The target is a helix-turn-helix transcriptional regulator of the XRE family from Termititenax aidoneus, and the sequence used may be just one domain of it.

Target: MHDIEQLKIHIGQRLKALRLKKGLTIEVLTGLLDIALPNYLYLEKGARGAPKLETLCKLADFYSVPLDYFFKDYTPENKPSARQTILEKKLLAEFRKLKPNKKTLTIQVVRGFQSLRKAS

The starting design, and first baseline, was a 66-residue minibinder: SPEPESEISEESILELALPVVRVVANPNPAALARVVARIRRIFPDQPRIAERMAEYVREEVARVDD

This is the structural model for those sequences.
């Protein structure tokens, strides 16, 4: 299931990037598009309610991007934590030094841990 | 935050796997004790699971001494 709060932040980041690429302030942009300035601030921050489709269409038309631009490359927060990434890097470095039979044994032990987690 | 007691998170599995690589690379009682201590630290409220994992590791490491 998609996390709407993370998606709103992603949309806001894309909006900010487009605005900065054009060299526009929020004040100028909202004046040009007749969007209430506080409402647009929340859009860029990914705060409060979901963006209205009408507003996204206005912005897509203004920037000459397809509407799906605001959603593309969105990846839900499934990424490993920084600590998990460090552990994976260390594990791979030390695992690669093992002889083949010890590599196989290590895999077997790690598989055993996963099997044991299913015992109540 | 971690899953319920019956599940082991990926980060916890990775945290256990590193000392396992080390004891498999250089089997010795101190390295084995570190694996067992790490299991107990990760599962402080689940002694049955922790002991099953510790016993499993002792058995597998014993097969490495050849």
């Amino acid at each position: 299931m998609h996390d709407i709060e993370q998606l709103k932040i992603h949309i806001g980041q894309r909006l900010k990037a487009l605005r900065l690429k054009k060299g526009l302030t929020i004040e100028v942009l909202t004046g040009l598009l007749d969007i209430a300035l506080p409402n647009y601030l929340y859009l860029e921050k990914g705060a409060r309610g979901a963006p209205k489709l009408e507003t996204l269409c206005k912005l897509a038309d203004f920037y000459s991007v397809p509407l799906d631009y605001f959603f593309k490359d969105y990846t839900p927060e499934n990424k490993p934590s920084a600590r998990q990434t460090i552990l994976e890097k260390k594990l791979l470095a030390e695992f690669r030094k093992l002889k083949p039979n010890k590599k196989t044994l290590t895999i077997q032990v790690v598989r055993g841990f996963q099997s044991l987690r299913k015992a109540s | 935050s971690p899953e319920p007691e019956s599940e082991i998170s990926e980060e916890s599995i990775l945290e256990l796997a590193l000392p396992v690589v080390r004891v498999v690379a250089n089997p010795n009682p101190a390295a084995l004790a570190r694996v067992v201590a790490r299991i107990r630290r990760i599962f402080p409220d689940q002694p049955r699971i922790a002991e099953r994992m510790a016993e499993y590791v002792r058995e597998e490491v014993a097969r490495v001494d050849d």

The site lay in the target's mostly helical C-terminal region, from about R83 to R117, facing the binder's first and third helices. All structures and binding effects here were predicted by computer, not measured.

## Variant 1

The edits were E11->N + M53->F + E60->D. E11 had formed a salt bridge with target R83, M53 had touched target F113 and L116, and E60 target V109. The binder was now predicted to bind far less readily. No reliable pose emerged, so the cause stayed unclear.

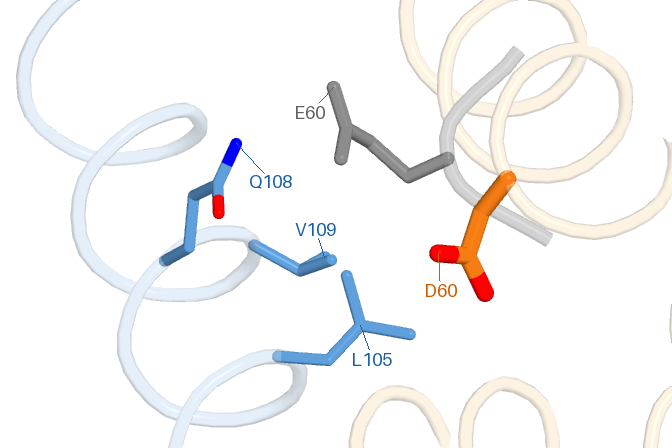
E60->D overlaid on the earlier pose near target L105, Q108 and V109, with the old side chain gray, the new orange and target residues blue. Each close-up shows one of several predicted models, with close polar atoms joined by dashes; the text goes by what most predictions agree on, which may be fewer bonds.

## Variant 2

L18->V changed a helix 1 residue resting against target K90. This variant underperformed the baseline in predicted binding. Its pose was uncertain, but valine, one carbon shorter, may have reached the target less well.

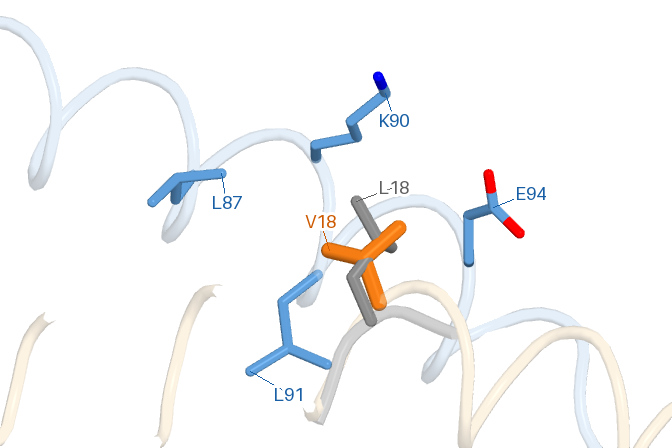
L18->V near target L87, K90, L91 and E94.

## Variant 3

Before I8->P + V24->I + Y56->F, loop residue I8 touched target F113 and R117, and V24 target K102 and L105. Y56 covered target V109, G112, F113 and L116 and hydrogen-bonded to the target's Q108 backbone. According to the prediction, the edits weakened the binder's hold. I24 added target T106, but P8 only grazed target R117, and F56 lost the hydrogen bond and target L116. No single edit could be blamed.

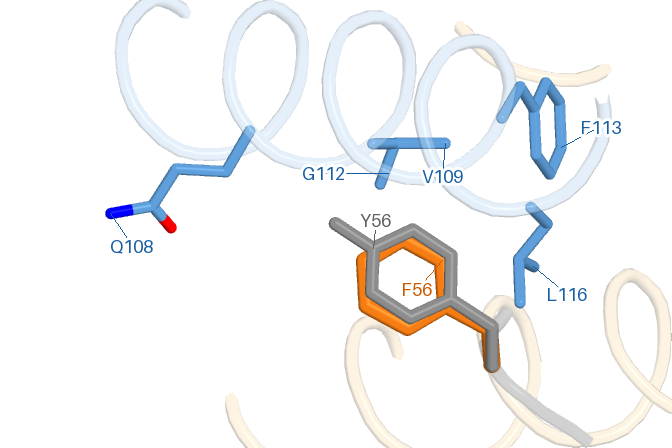
Y56->F near target Q108, V109, G112, F113 and L116.

## Variant 4

In V24->D + A25->R + R63->T, the first two positions had made backbone hydrogen bonds to target K102, while R63 had no lasting contact. With these edits, modelled engagement was far worse. The pose was unreliable, though aspartate plausibly fitted poorly beside nonpolar target L105.

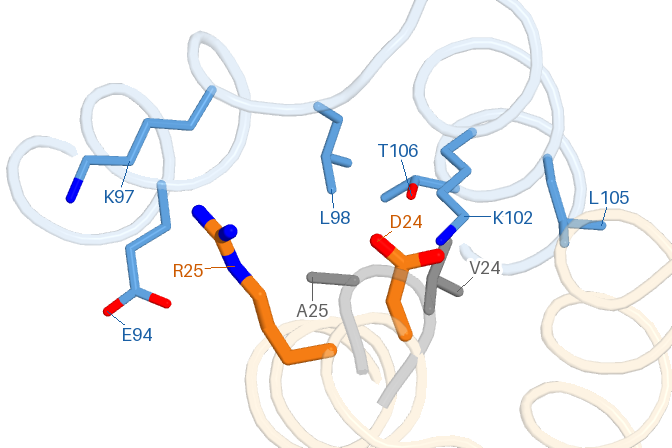
V24->D + A25->R overlaid on the earlier pose near target L98, K102 and L105.

## Variant 5

E10->T + E11->G + E15->Q removed three acids. E10 had brushed target Q84, and the others had paired with target R83. The binder was predicted to bind about as before. Both salt bridges vanished, while L14 gained target L87 and L18 target L91. The bridges seemed dispensable, and the baseline stayed.

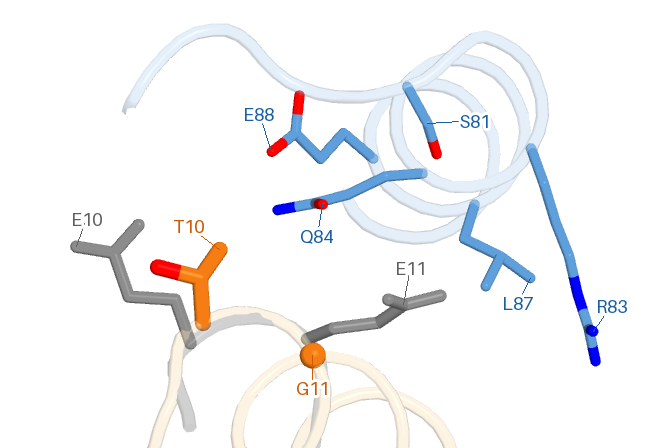
E10->T + E11->G near target R83, Q84 and E88.

## Variant 6

Y56->E + E60->K replaced the helix 3 tyrosine spanning target Q108 to L116 and the glutamate on target V109. This variant outperformed the baseline in predicted binding and replaced it. E56 touched only target G112, while K60 lay along target L105, Q108 and V109. Removing an acid from that largely nonpolar patch may have helped, but the two edits were not separated.

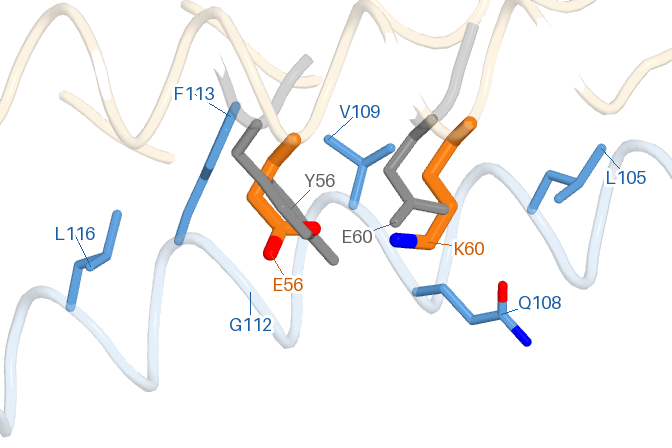
Y56->E + E60->K near target L105, Q108, V109 and G112.

## Variant 7

Before I8->P + A17->L + L18->I, I8 touched target L116 and R117, A17 target L91, and L18 target K90 and E94. The prediction gave the binder a better hold, and this became the baseline. P8 largely withdrew, L17 bridged target L91 and F113, and I18 met target K90 and L91. Fuller hydrophobic packing was a plausible reason, though no edit was isolated.

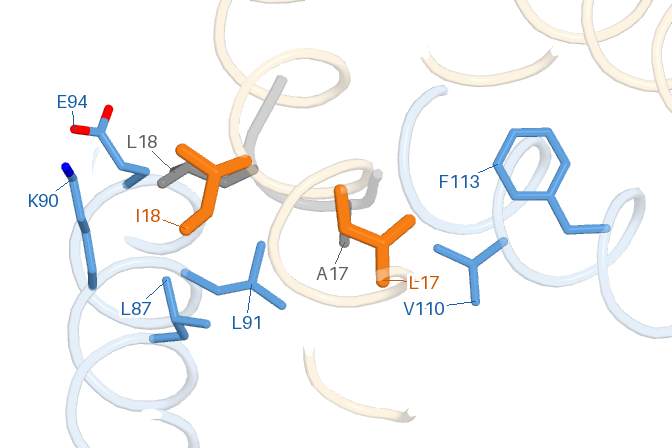
A17->L + L18->I near target K90, L91 and F113.

## Variant 8

R63->W changed a helix 3 residue that only skimmed target L105 and Q108. With it in place, predicted engagement was worse. W63 did settle against target L105, so the contacts did not explain the decline.

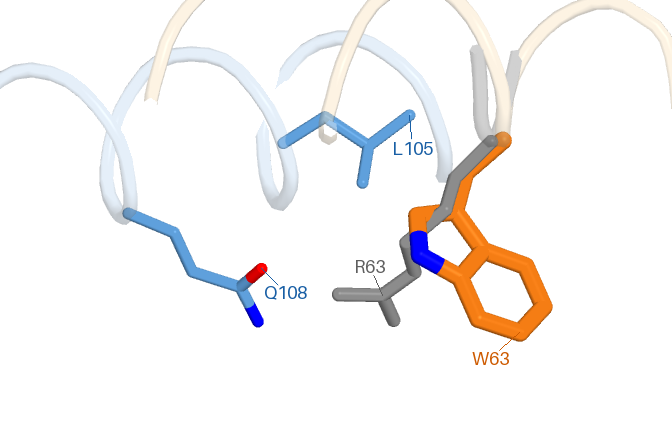
R63->W near target L105 and Q108.

## Variant 9

I49->L altered a helix 3 residue in faint contact with target S120. The binder was now predicted to bind more readily, and the edit was kept. L49 reached target L116, R117 and S120, and binder F43 gained target R117. The two side chains are isomers, so leucine's later branch point probably fitted this surface better.

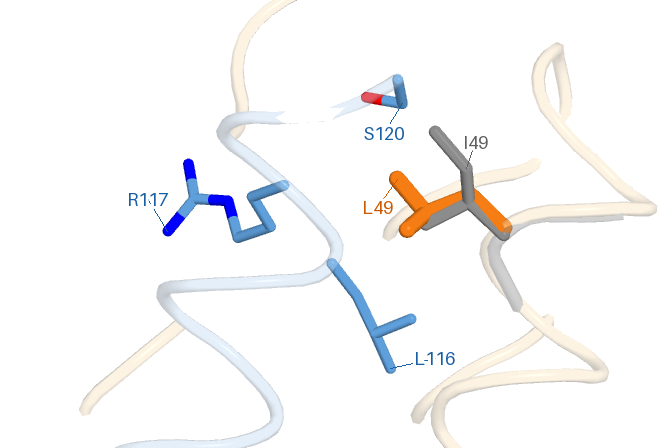
I49->L near target L116, R117 and S120.

## Variant 10

Before I13->K + V24->I + M53->R, I13 grazed target R117, V24 touched target K102, and M53 lay on target F113. This variant fell far below the baseline in predicted binding. R53 met target G112 and F113, I24 added target T106, and binder E7 lost its salt bridge to target R117. Placing a charge on the hydrophobic patch, and another near target R117, may have been costly.

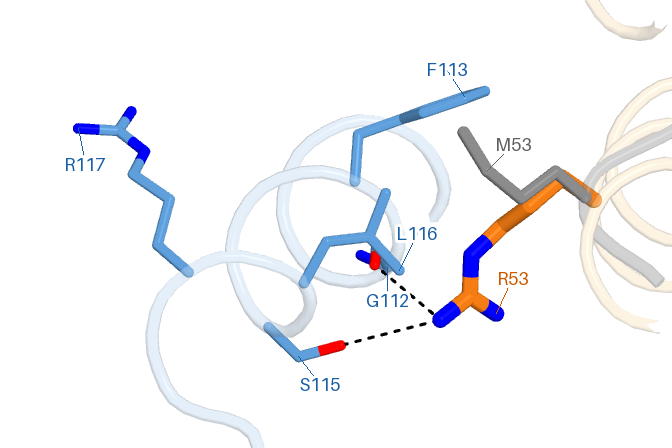
M53->R near target G112, F113, L116 and R117.

## Variant 11

In V24->I + E55->A + R63->E, V24 had touched target K102 and E55 nothing consistently, while R63 had lain on target L105 and hydrogen-bonded to target Q108. The predicted hold was about the same, so the baseline stayed. E63 lost the hydrogen bond. I24 added target L105 and T106, but binder V20 left target V109 and F113, perhaps cancelling the gain.

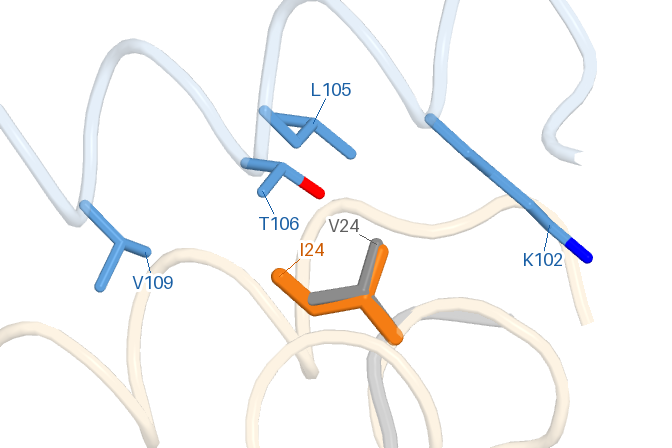
V24->I near target K102, L105, T106 and V109.

## Variant 12

R63->E + V64->L changed two neighbors on target L105, the first also bonded to target Q108. The target was modelled as engaged about equally well, and neither edit was kept. L64 added target K102, while E63 hardly reached the target. The arginine's hydrogen bond again seemed dispensable.

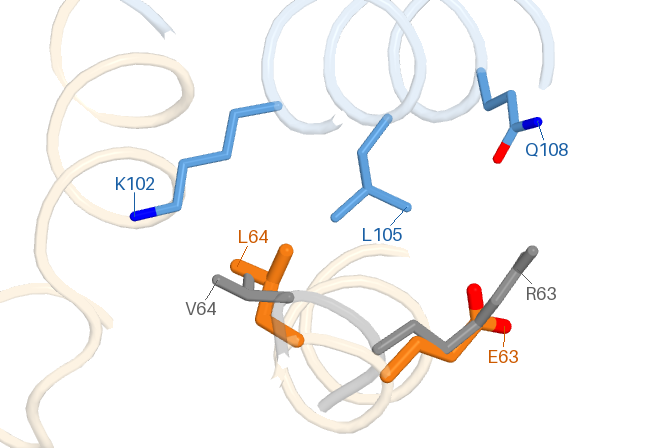
R63->E + V64->L near target K102, L105 and Q108.

## Variant 13

Before R22->K + F43->M + V64->F, R22 formed a salt bridge with target E94, F43 touched target R117, and V64 target L105. The binder was now predicted to bind much less readily. K22 lost the bridge yet stayed near positive target K90, and M43 lost contact. F64 added target K102, but binder residues 56, 60 and 63 shed contacts. Any of these could have contributed.

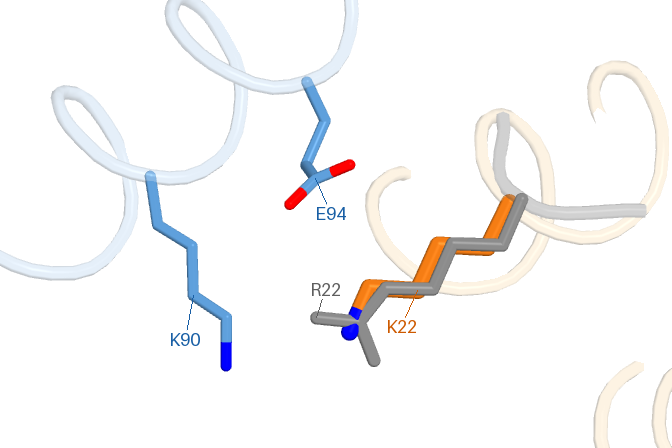
R22->K near target K90 and E94.

## Variant 14

In E10->S + R22->F + K60->Y, E10 had brushed target Q84, R22 had paired with target E94, and K60 had spanned target L105, Q108 and V109. This variant trailed the baseline widely in predicted binding. F22 still touched target E94 but could not pair with its charge, and Y60 lost target L105. The missing bridge was again a suspect.

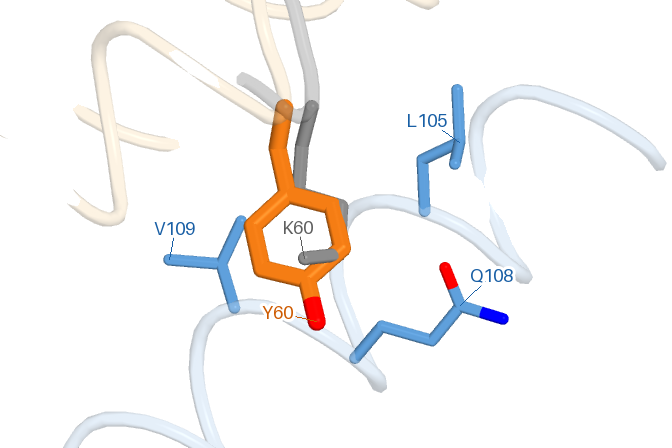
K60->Y near target L105, Q108 and V109.

## Variant 15

Before V24->I + R38->K + V64->L, the valines touched target K102 and L105 respectively, and R38 in helix 2 made no lasting contact. The prediction left the hold about unchanged, and the baseline stayed. I24 added target T106 and L64 target K102, while binder V20 again left target V109 and F113. Extra bulk apparently just redistributed the packing.

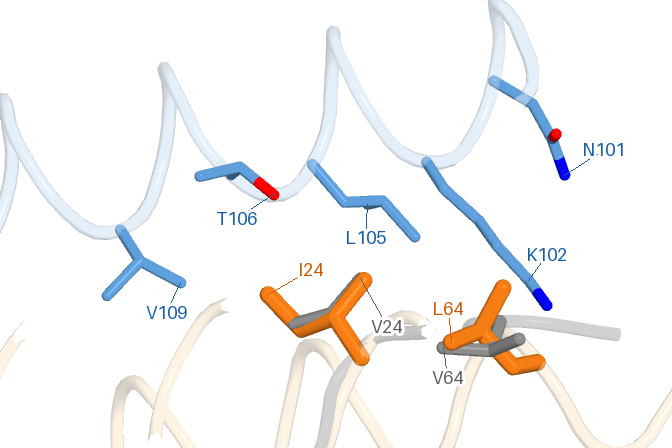
V24->I + V64->L near target K102, L105, T106 and V109.

## Variant 16

L14->R + R22->H replaced the leucine on target Q84, L87 and E88 and the arginine paired with target E94. With both in place, predicted engagement was far worse. R14 only grazed target Q84, H22 hardly met target E94, and binder E11 lost several contacts. Helix 1 had probably loosened at two points.

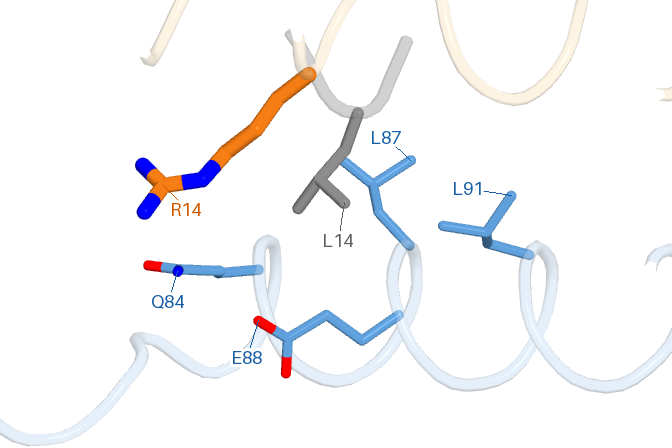
L14->R near target Q84, L87, E88 and L91.

## Variant 17

Before L17->M + A25->W + D66->N, L17 bridged target L91 and F113, A25's backbone bonded to target K102, and D66 skimmed target N101. The binder was predicted to bind less readily. M17 added target V110 and W25 target L98, while N66 made no lasting contact and binder V20 left target F113. These shifts offered no clear explanation.

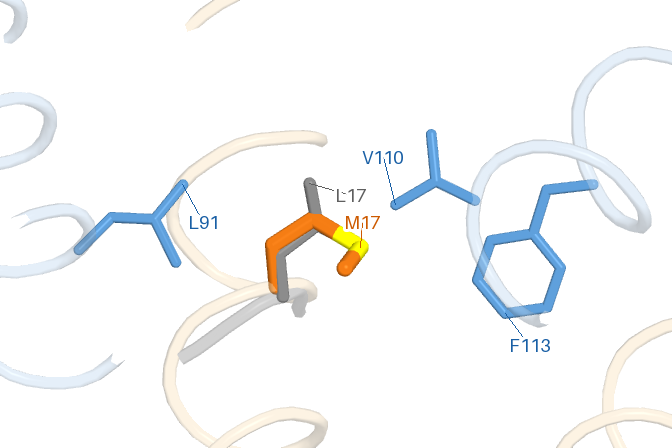
L17->M near target L91, V110 and F113.

## Variant 18

V24->I + K60->S changed the valine on target K102 and the lysine across target L105, Q108 and V109. This variant roughly matched the baseline in predicted binding and was not kept. I24 added target L105 and T106, while S60 made only faint contact. Lysine thus seemed inessential, unless I24 had compensated.

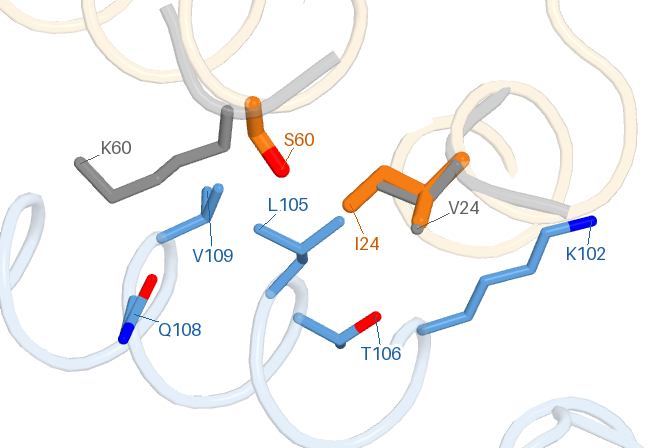
V24->I + K60->S near target K102, L105, T106, Q108 and V109.

## What the predictions favor

Variant 9 was the best design, carrying I8->P + A17->L + L18->I + I49->L + Y56->E + E60->K. It was predicted to bind far better than the start, with a confidently modelled interface.

Final design: SPEPESEPSEESILELLIPVVRVVANPNPAALARVVARIRRIFPDQPRLAERMAEEVREKVARVDD

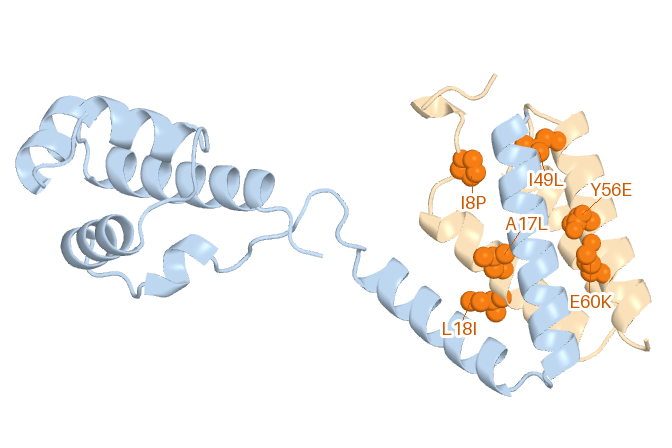
The final complex, with the target pale blue, the binder pale orange and side chains changed from the start as orange spheres.

The predictions favored a largely hydrophobic binder face. On helix 1, L14, L17, I18 and V21 covered target L87, L91, L98 and F113. Binder L16, V20, M53 and V57 also gathered around target F113. Leucine at binder position 49, against target L116 and R117, was the only gain traced to a single edit.

Among polar contacts, binder R22 paired with target E94 looked worth keeping, since every variant replacing it fared far worse, though always with other edits. The bridges to target R83 and the hydrogen bond from binder R63 seemed optional. Binder position 60 accepted lysine or serine, and 56 did not need an aromatic ring.

The predictions disfavored valine at binder position 18 and tryptophan at 63. Less certainly, they argued against charges at binder positions 14, 24 and 53. Modestly larger side chains at 24 and 64 added contacts without improving predicted binding.